The target was a DUF5071 domain-containing protein from Paenibacillaceae, or possibly a single domain of it.

Target sequence: MSNLQQLVPKHKHDLEVINKLRELKNNEVDISSIMDDLFDWLQDINWPVAQELCKVLPRYKADDLLPRIYMVLNSDDECWQYSCIYFLIPNLNTDLLNEVKDELLRIIQNPTPNEVLSEINQVAKEIFESIF

Starting minibinder, 63 residues: GLTRKEQIRAAIARAQSQLATALQDRDDTEKGLADYPVNPVVTEWYIRFLIRLIAALREELAQ

Modelled complex:
């Protein structure tokens, strides 16, 4: 499992690692131990690795994805929420979309003050309406 | 720990740094000077979001 750290980007342009992640079959390698590190890279969507991770991560299983999606959507980091809502969530399969539906509704219907001021609640509404 | 106003000031500084980088990366990509070109649609959406976030945080700080 320590070799799994080679699958975590080392810098914001480490696209070679993303290619390695893309080439893995999502059910043949257990990457649970690095999933937090991978989600940390979503904190700034302008980073090339963040954009590519949003395309690759949806292939992985619910037990790896959902706890981190829930944590991001309930975080104080609206940039992290932005990456997750606008770029990750739309790529999820139907079963995962149904699992995150209530978390999007929380942001739409009961946003925090910062979520209102940043308009992340409007981002969540736009994405919700596009999917459901 | 940090006071609420100090937290807001720190968030503004982070968002301003992210915005400056996004603007530079967009300009470098448009000029063909970027080693790692950014996606222009994604980057424009993010720039707009960062501008709104900074404005929102400044409004909260003023309260």
């Amino acid at each position: 499992m320590s070799n799994l750290q080679q699958l975590v980007p080392k810098h914001k342009h480490d696209l070679e690692v993303i290619n390695k992640l893309r080439e893995l079959k999502n059910n043949e390698v257990d990457i649970s131990s690095i999933m937090d590190d991978l989600f940390d890279w979503l904190q700034d969507i302008n980073w090339p690795v963040a954009q590519e991770l949003c395309k690759v991560l949806p292939r992985y299983k619910a037990d790896d994805l959902l706890p981190r999606i829930y944590m991001v959507l309930n975080s104080d980091d609206e940039c992290w929420q932005y990456s997750c809502i606008y770029f990750l969530i739309p790529n999820l399969n139907t079963d995962l979309l149904n699992e995150v539906k209530d978390e999007l509704l929380r942001i739409i219907q009961n946003p925090t003050p910062n979520e209102v001021l940043s308009e992340i609640n409007q981002v969540a509404k736009e994405i919700f309406e596009s999917i459901f | 720990g940090l006071t609420r106003k100090e937290q807001i000031r720190a968030a503004i500084a982070r968002a301003q740094s992210q915005l400056a980088t996004a603007l530079q990366d967009r300009d470098d990509t448009e000029k063909g000077l970027a080693d790692y070109p950014v996606n222009p649609v994604v980057t424009e959406w993010y720039i707009r979001f960062l501008i709104r976030l900074i404005a929102a945080l400044r409004e909260e700080l003023a309260q």

The site spanned helices and loops of the target, taking in K12 and H13, Q43 to N46, Q51, D76 to C79, the aromatics Y82, Y86 and F87, P113 and N114, and L117 to I120. Every structure and every effect on binding here was a computational prediction, not a measurement.

Step 1. Note on Y36N with Y46H: predicted binding went down relative to the starting design, the first baseline. The substitutions removed tyrosines from the binder's loop and second helix. Neither design could be placed reliably on the target, so contacts offered no explanation.

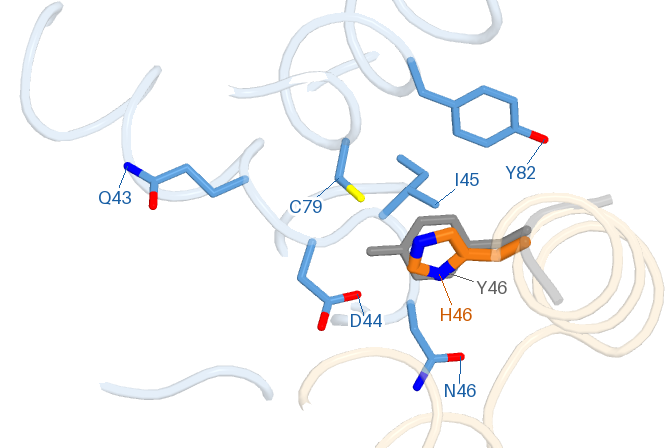
Y46H near target D44, I45, N46 and Y82, with the old side chain in gray, the new in orange and target residues in blue. Each close-up shows one of several predicted models, with close polar atoms joined by dashes; the text counts only contacts that most of the models share.

Step 2. It seemed that V42L left predicted affinity lower. It lengthened a hydrophobic side chain in the binder's second helix, but the binding mode remained uncertain, as did the cause.

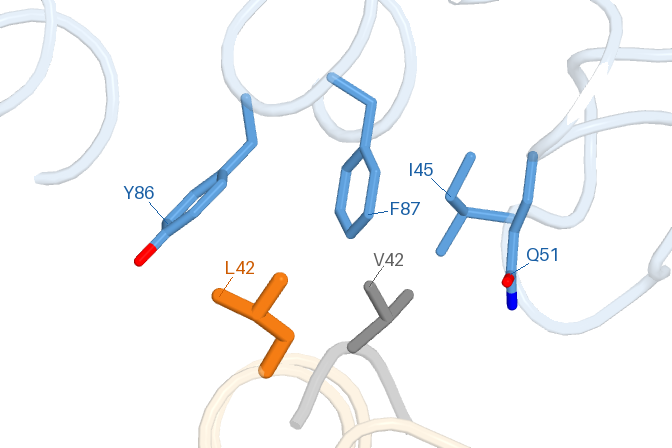
V42L beside target I45, Q51, Y86 and F87.

Step 3. When it came to T21D, modelled binding stayed about where it was. The new aspartate, on the binder's first helix, only grazed target N46. The starting design remained the baseline.

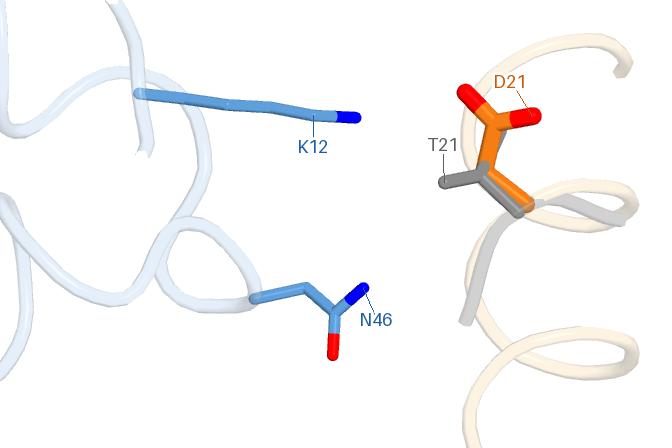
T21D with target K12 and N46.

Step 4. In the Q18Y variant, predicted recognition of the target was better. The previously unsettled binder now had a defined position, with this first-helix tyrosine lying against target Q43, D44 and C79. A broad, rigid ring probably offered a better packing surface than flexible glutamine. This became the baseline.

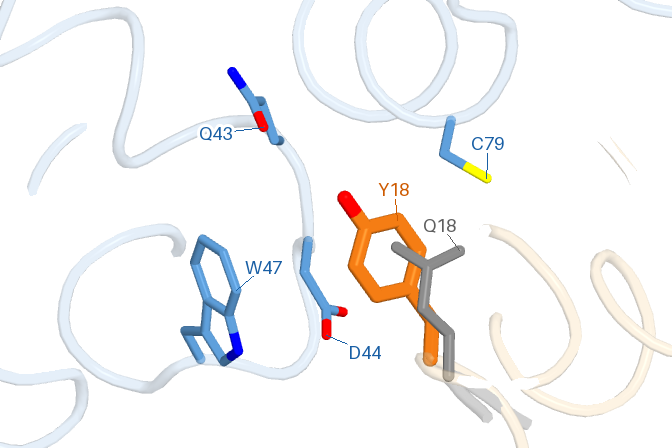
Q18Y among target Q43, D44, W47 and C79.

Step 5. Note on Y36V with F49L: computed binding went down. Binder Y36 had rested on target H13, and F49, in the second helix, on target C79, Y82 and I120. With smaller aliphatic side chains replacing both rings, the binder's placement became uncertain again. Either loss could have been responsible.

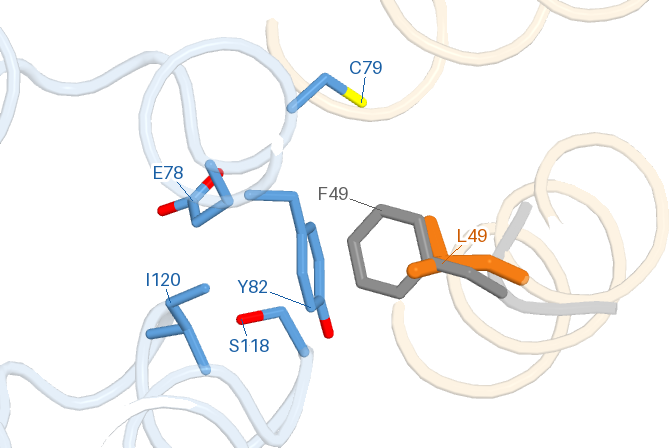
F49L near target C79, Y82 and I120.

Step 6. Y46H with R52Y appeared to leave predicted affinity far lower. Binder Y46 had hydrogen-bonded to target D44 and lain against D44, I45, N46 and Y82, while R52, further along the same helix, had formed a salt bridge with target E119. The variant gave up both a larger ring and a complementary charge, and no reliable binding mode remained.

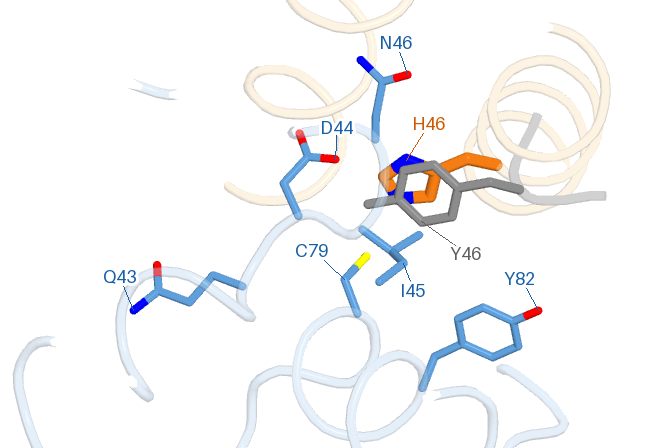
Y46H beside target D44, I45, N46 and Y82.

Step 7. As for R14K with L53Y, modelled binding got far better. In the binder's second helix, L53 had contacted only target S118; tyrosine also reached L117 and E78, hydrogen-bonding to the latter. In the first helix, K14 kept arginine's salt bridge to target D77 and packed against that residue, but lost the hydrogen bond to the D76 backbone. Binder T43 gained a hydrogen bond to target N46, and binder F49 traded target I120 for S118. Tyrosine's reach and hydroxyl were a plausible cause, though neither substitution was tested alone. Both entered the baseline.

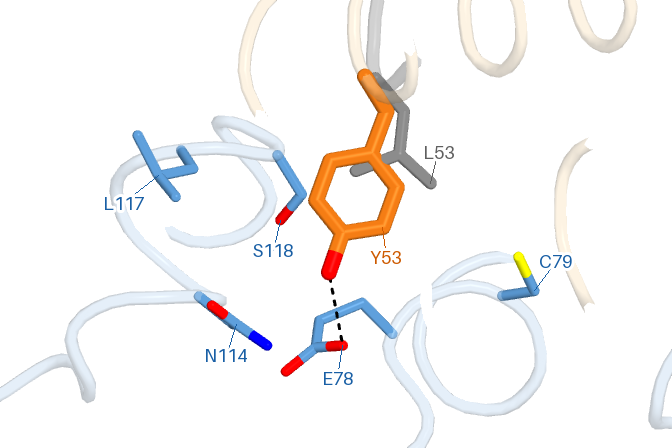
L53Y with target E78, L117 and S118.

Step 8. In the variant carrying K14R and Y18E, predicted recognition was much poorer. Arginine recovered the hydrogen bond to the target's D76 backbone. Binder Y18, however, had covered target Q43, D44, W47 and C79, whereas glutamate kept only C79 and brought a negative charge close to D44 and D77. Repulsion and lost packing looked the likelier causes.

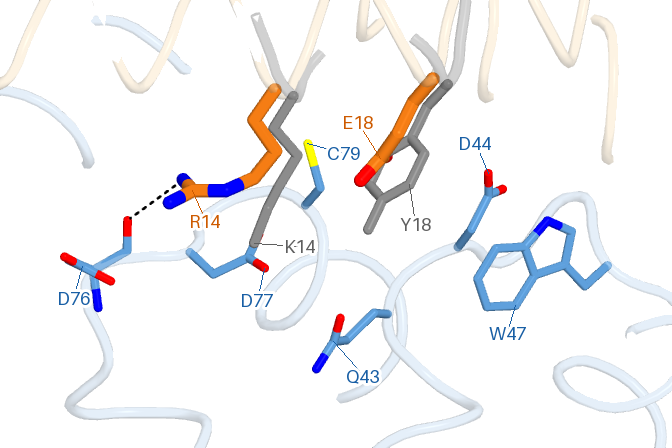
Y18E and K14R near target D44, D76, D77 and C79.

Step 9. Note on K14E with Y18Q: computed binding fell sharply. Neither new side chain held a lasting contact, so the salt bridge to target D77 and the tyrosine's packing were both gone. The binder shifted, bringing its V41, V42 and W45 onto target Y86, Y82 and I45, while its first helix let go of target N114 and N46.

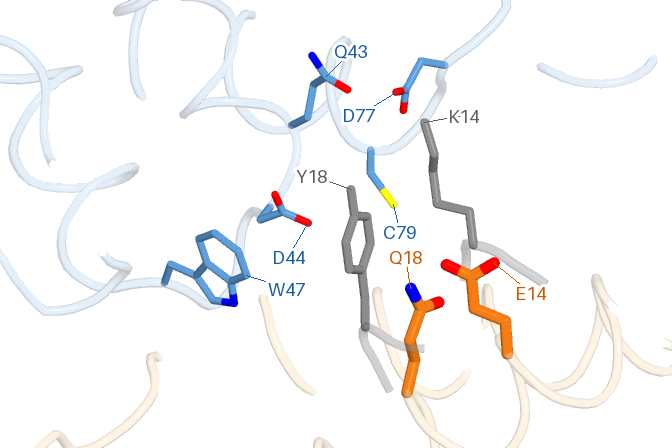
Y18Q and K14E near target Q43, D44, D77 and C79.

Step 10. It seemed that F49K left predicted affinity much lower. The binder's phenylalanine had sat against target C79, Y82 and S118, and lysine retained only Y82. Binder Y46 also came off target Y82, and binder V42 off F87. A slender, charged chain was probably a poor replacement for a ring on this largely nonpolar patch.

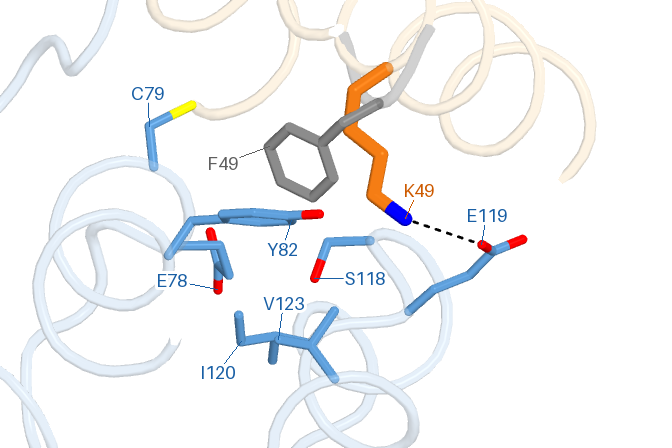
F49K among target C79, Y82, S118 and I120.

Step 11. When it came to A15W, modelled binding got far worse. This first-helix alanine had made no persistent contact. Tryptophan reached target C79, but binder Y18 lost target Q43 and binder A22 lost N46, suggesting that the added bulk disturbed the seating of the helix.

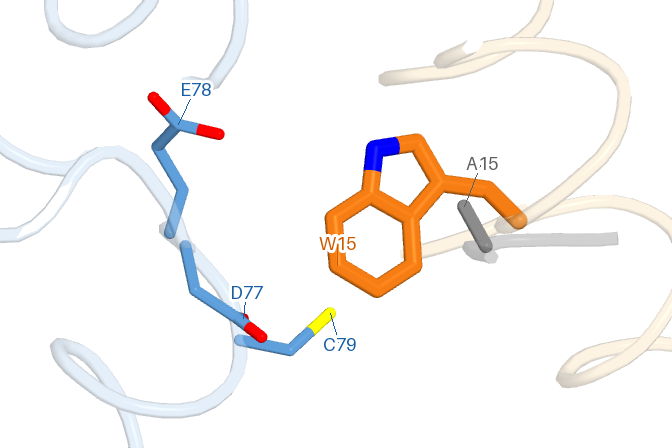
A15W beside target D77, E78 and C79.

Step 12. In the Y46L variant, predicted recognition was poorer. Leucine still met target I45 and N46 but lost Y82 and D44, hydrogen bond included, and binder F49 also slipped off Y82. New hydrogen bonds from binder Y18 to target Q43 and D77 did not compensate. The ring at position 46 apparently spanned a surface that leucine could not.

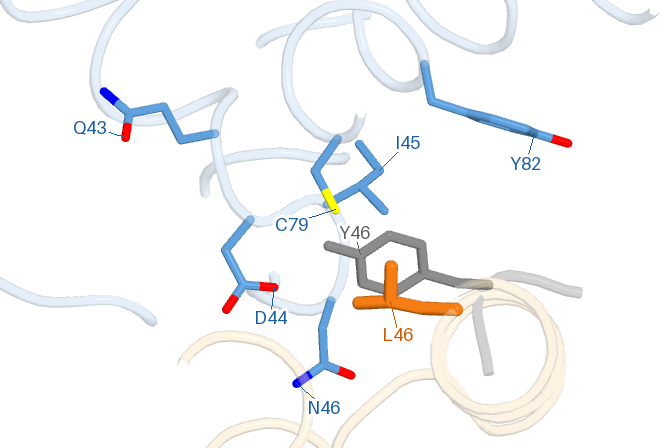
Y46L with target D44, I45, N46 and Y82.

Step 13. Note on A15G with F49N: computed binding dropped steeply. Small, polar asparagine kept none of phenylalanine's packing against target C79, Y82 and S118, and binder Y46 again lost Y82. Glycine, like alanine, made no lasting contact, though it may have loosened the binder's first helix. The baseline was still the design from step 7.

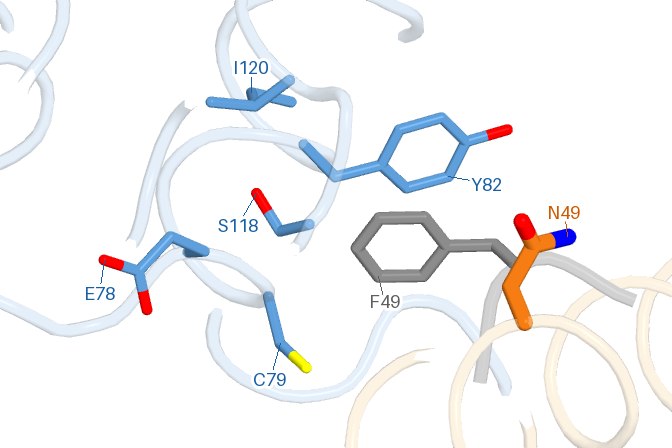
F49N near target C79, Y82 and S118.

Step 14. K14R with W45L appeared to leave predicted affinity higher. Arginine kept lysine's contacts with target D77 and added a salt bridge and a backbone hydrogen bond with D76, as its broad guanidinium group allows. In the binder's second helix, W45 had only brushed target Y82, and leucine lightly touched Y82, Y86 and F87. Binder Y46 lost its hydrogen bond to target D44, which suggested that bond was dispensable. The gain could not be assigned to either substitution, and both entered the baseline.

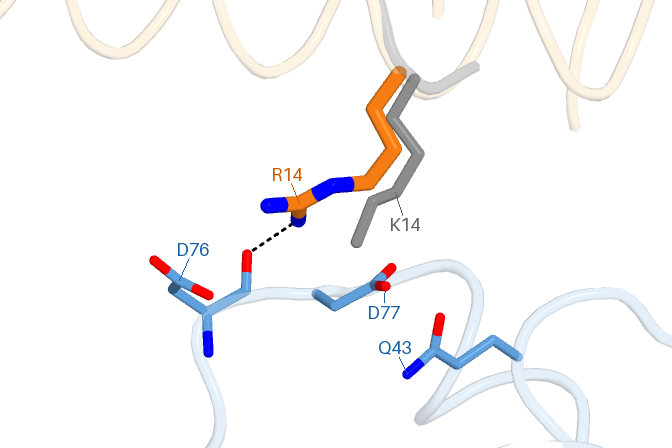
K14R with target Q43, D76 and D77.

Step 15. As for R4Y with V42N, modelled binding got worse. R4, early in the binder's first helix, had hydrogen-bonded to target N114, whereas tyrosine merely skimmed N114 and L117. Binder V42 had nestled against target I45, Q51 and F87, and polar asparagine kept only F87. Salt bridges from binder R14 to target D76 and from binder D25 to target K12 also disappeared. Either substitution could have contributed.

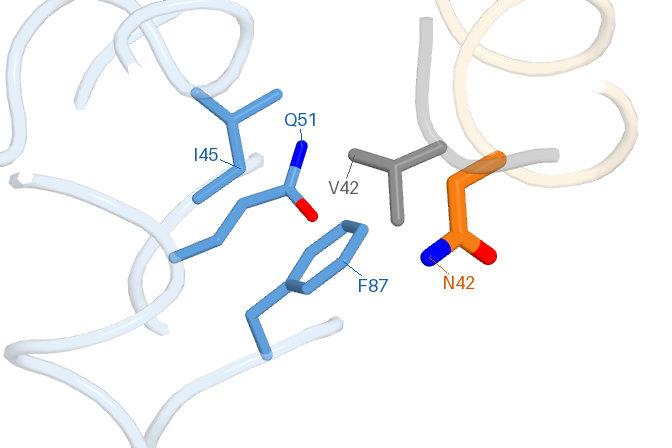
V42N beside target I45, Q51 and F87.

Step 16. In the variant carrying Y18Q and F49K, predicted recognition was far poorer. Both binder rings had met target C79, with Y18 also covering Q43 and D44, and F49 covering Y82 and S118. Without them the binder had no dependable placement, consistent with the single substitutions in steps 4 and 10.

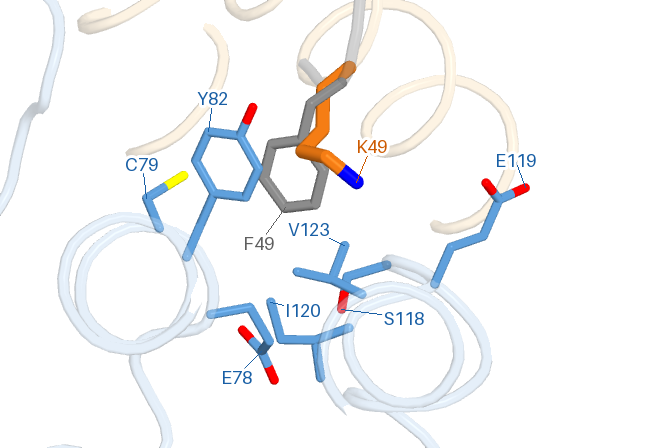
F49K near target C79, Y82 and S118.

Step 17. Note on L50F with L57S: computed binding went down a long way. These second-helix leucines had made only glancing contact, L50 with target C79 and L57 with N114 and L117. Phenylalanine now pressed against C79 and serine against L117, yet binder R14 lost its salt bridges to target D76 and D77. Altered packing between the binder's helices may have been responsible, but the local contacts did not explain the drop.

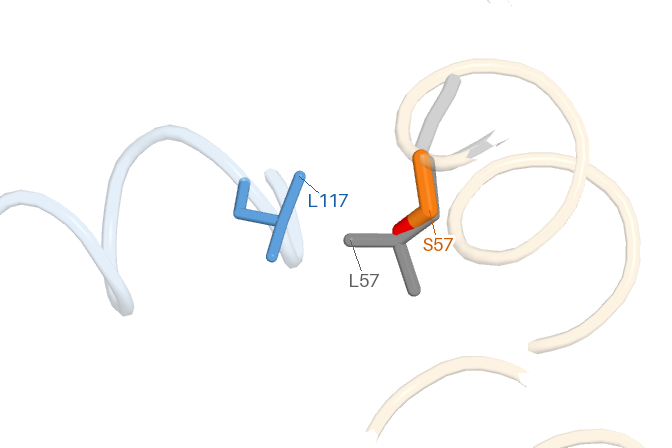
L57S beside target L117, with the old binder laid onto the new pose.

The best design overall came from step 14 and was predicted to bind far better than the start. It carried Q18Y, W45L and L53Y, with position 14 back at its original arginine.

Final sequence: GLTRKEQIRAAIARAQSYLATALQDRDDTEKGLADYPVNPVVTELYIRFLIRYIAALREELAQ

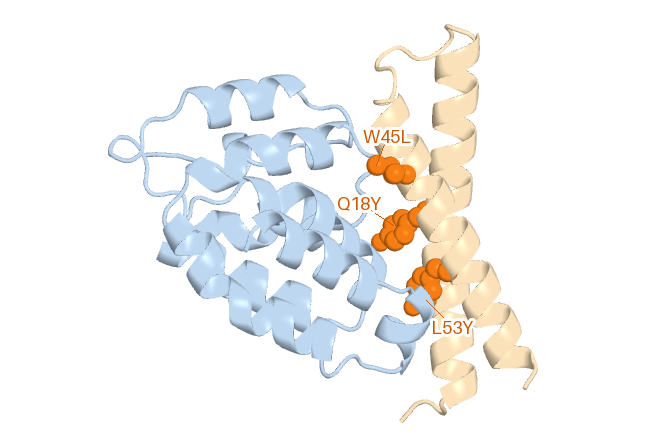
The whole final complex, with the target in pale blue, the binder in pale orange and side chains that differ from the start as orange spheres.

The predictions favored an aromatic core on the binder: Y18 against target Q43, D44 and C79; Y46 across target D44 to N46 and Y82; F49 on target C79, Y82 and S118; and Y53 reaching target E78, L117 and S118. Single substitutions supported the first three, while Y53, like L45 at the margin, arrived only as part of a pair. Beside this core, a compact valine at binder position 42 suited target I45, Q51 and F87.

Around the rim, the favored design offered complementary charges: binder R14 for target D76 and D77 (lysine also paired with D77), R52 for target E119, and D25 for target K12. Binder R4 hydrogen-bonded to target N114, and binder D25 and T43 to target N46. The predictions argued against swapping the core rings for aliphatic, polar or charged side chains, and against tryptophan at binder position 15 or leucine at 42. On the evidence of paired substitutions, they also disfavored acidic residues at binder positions 14 and 18, near the target's aspartates, and replacing the binder's L50 and L57 together.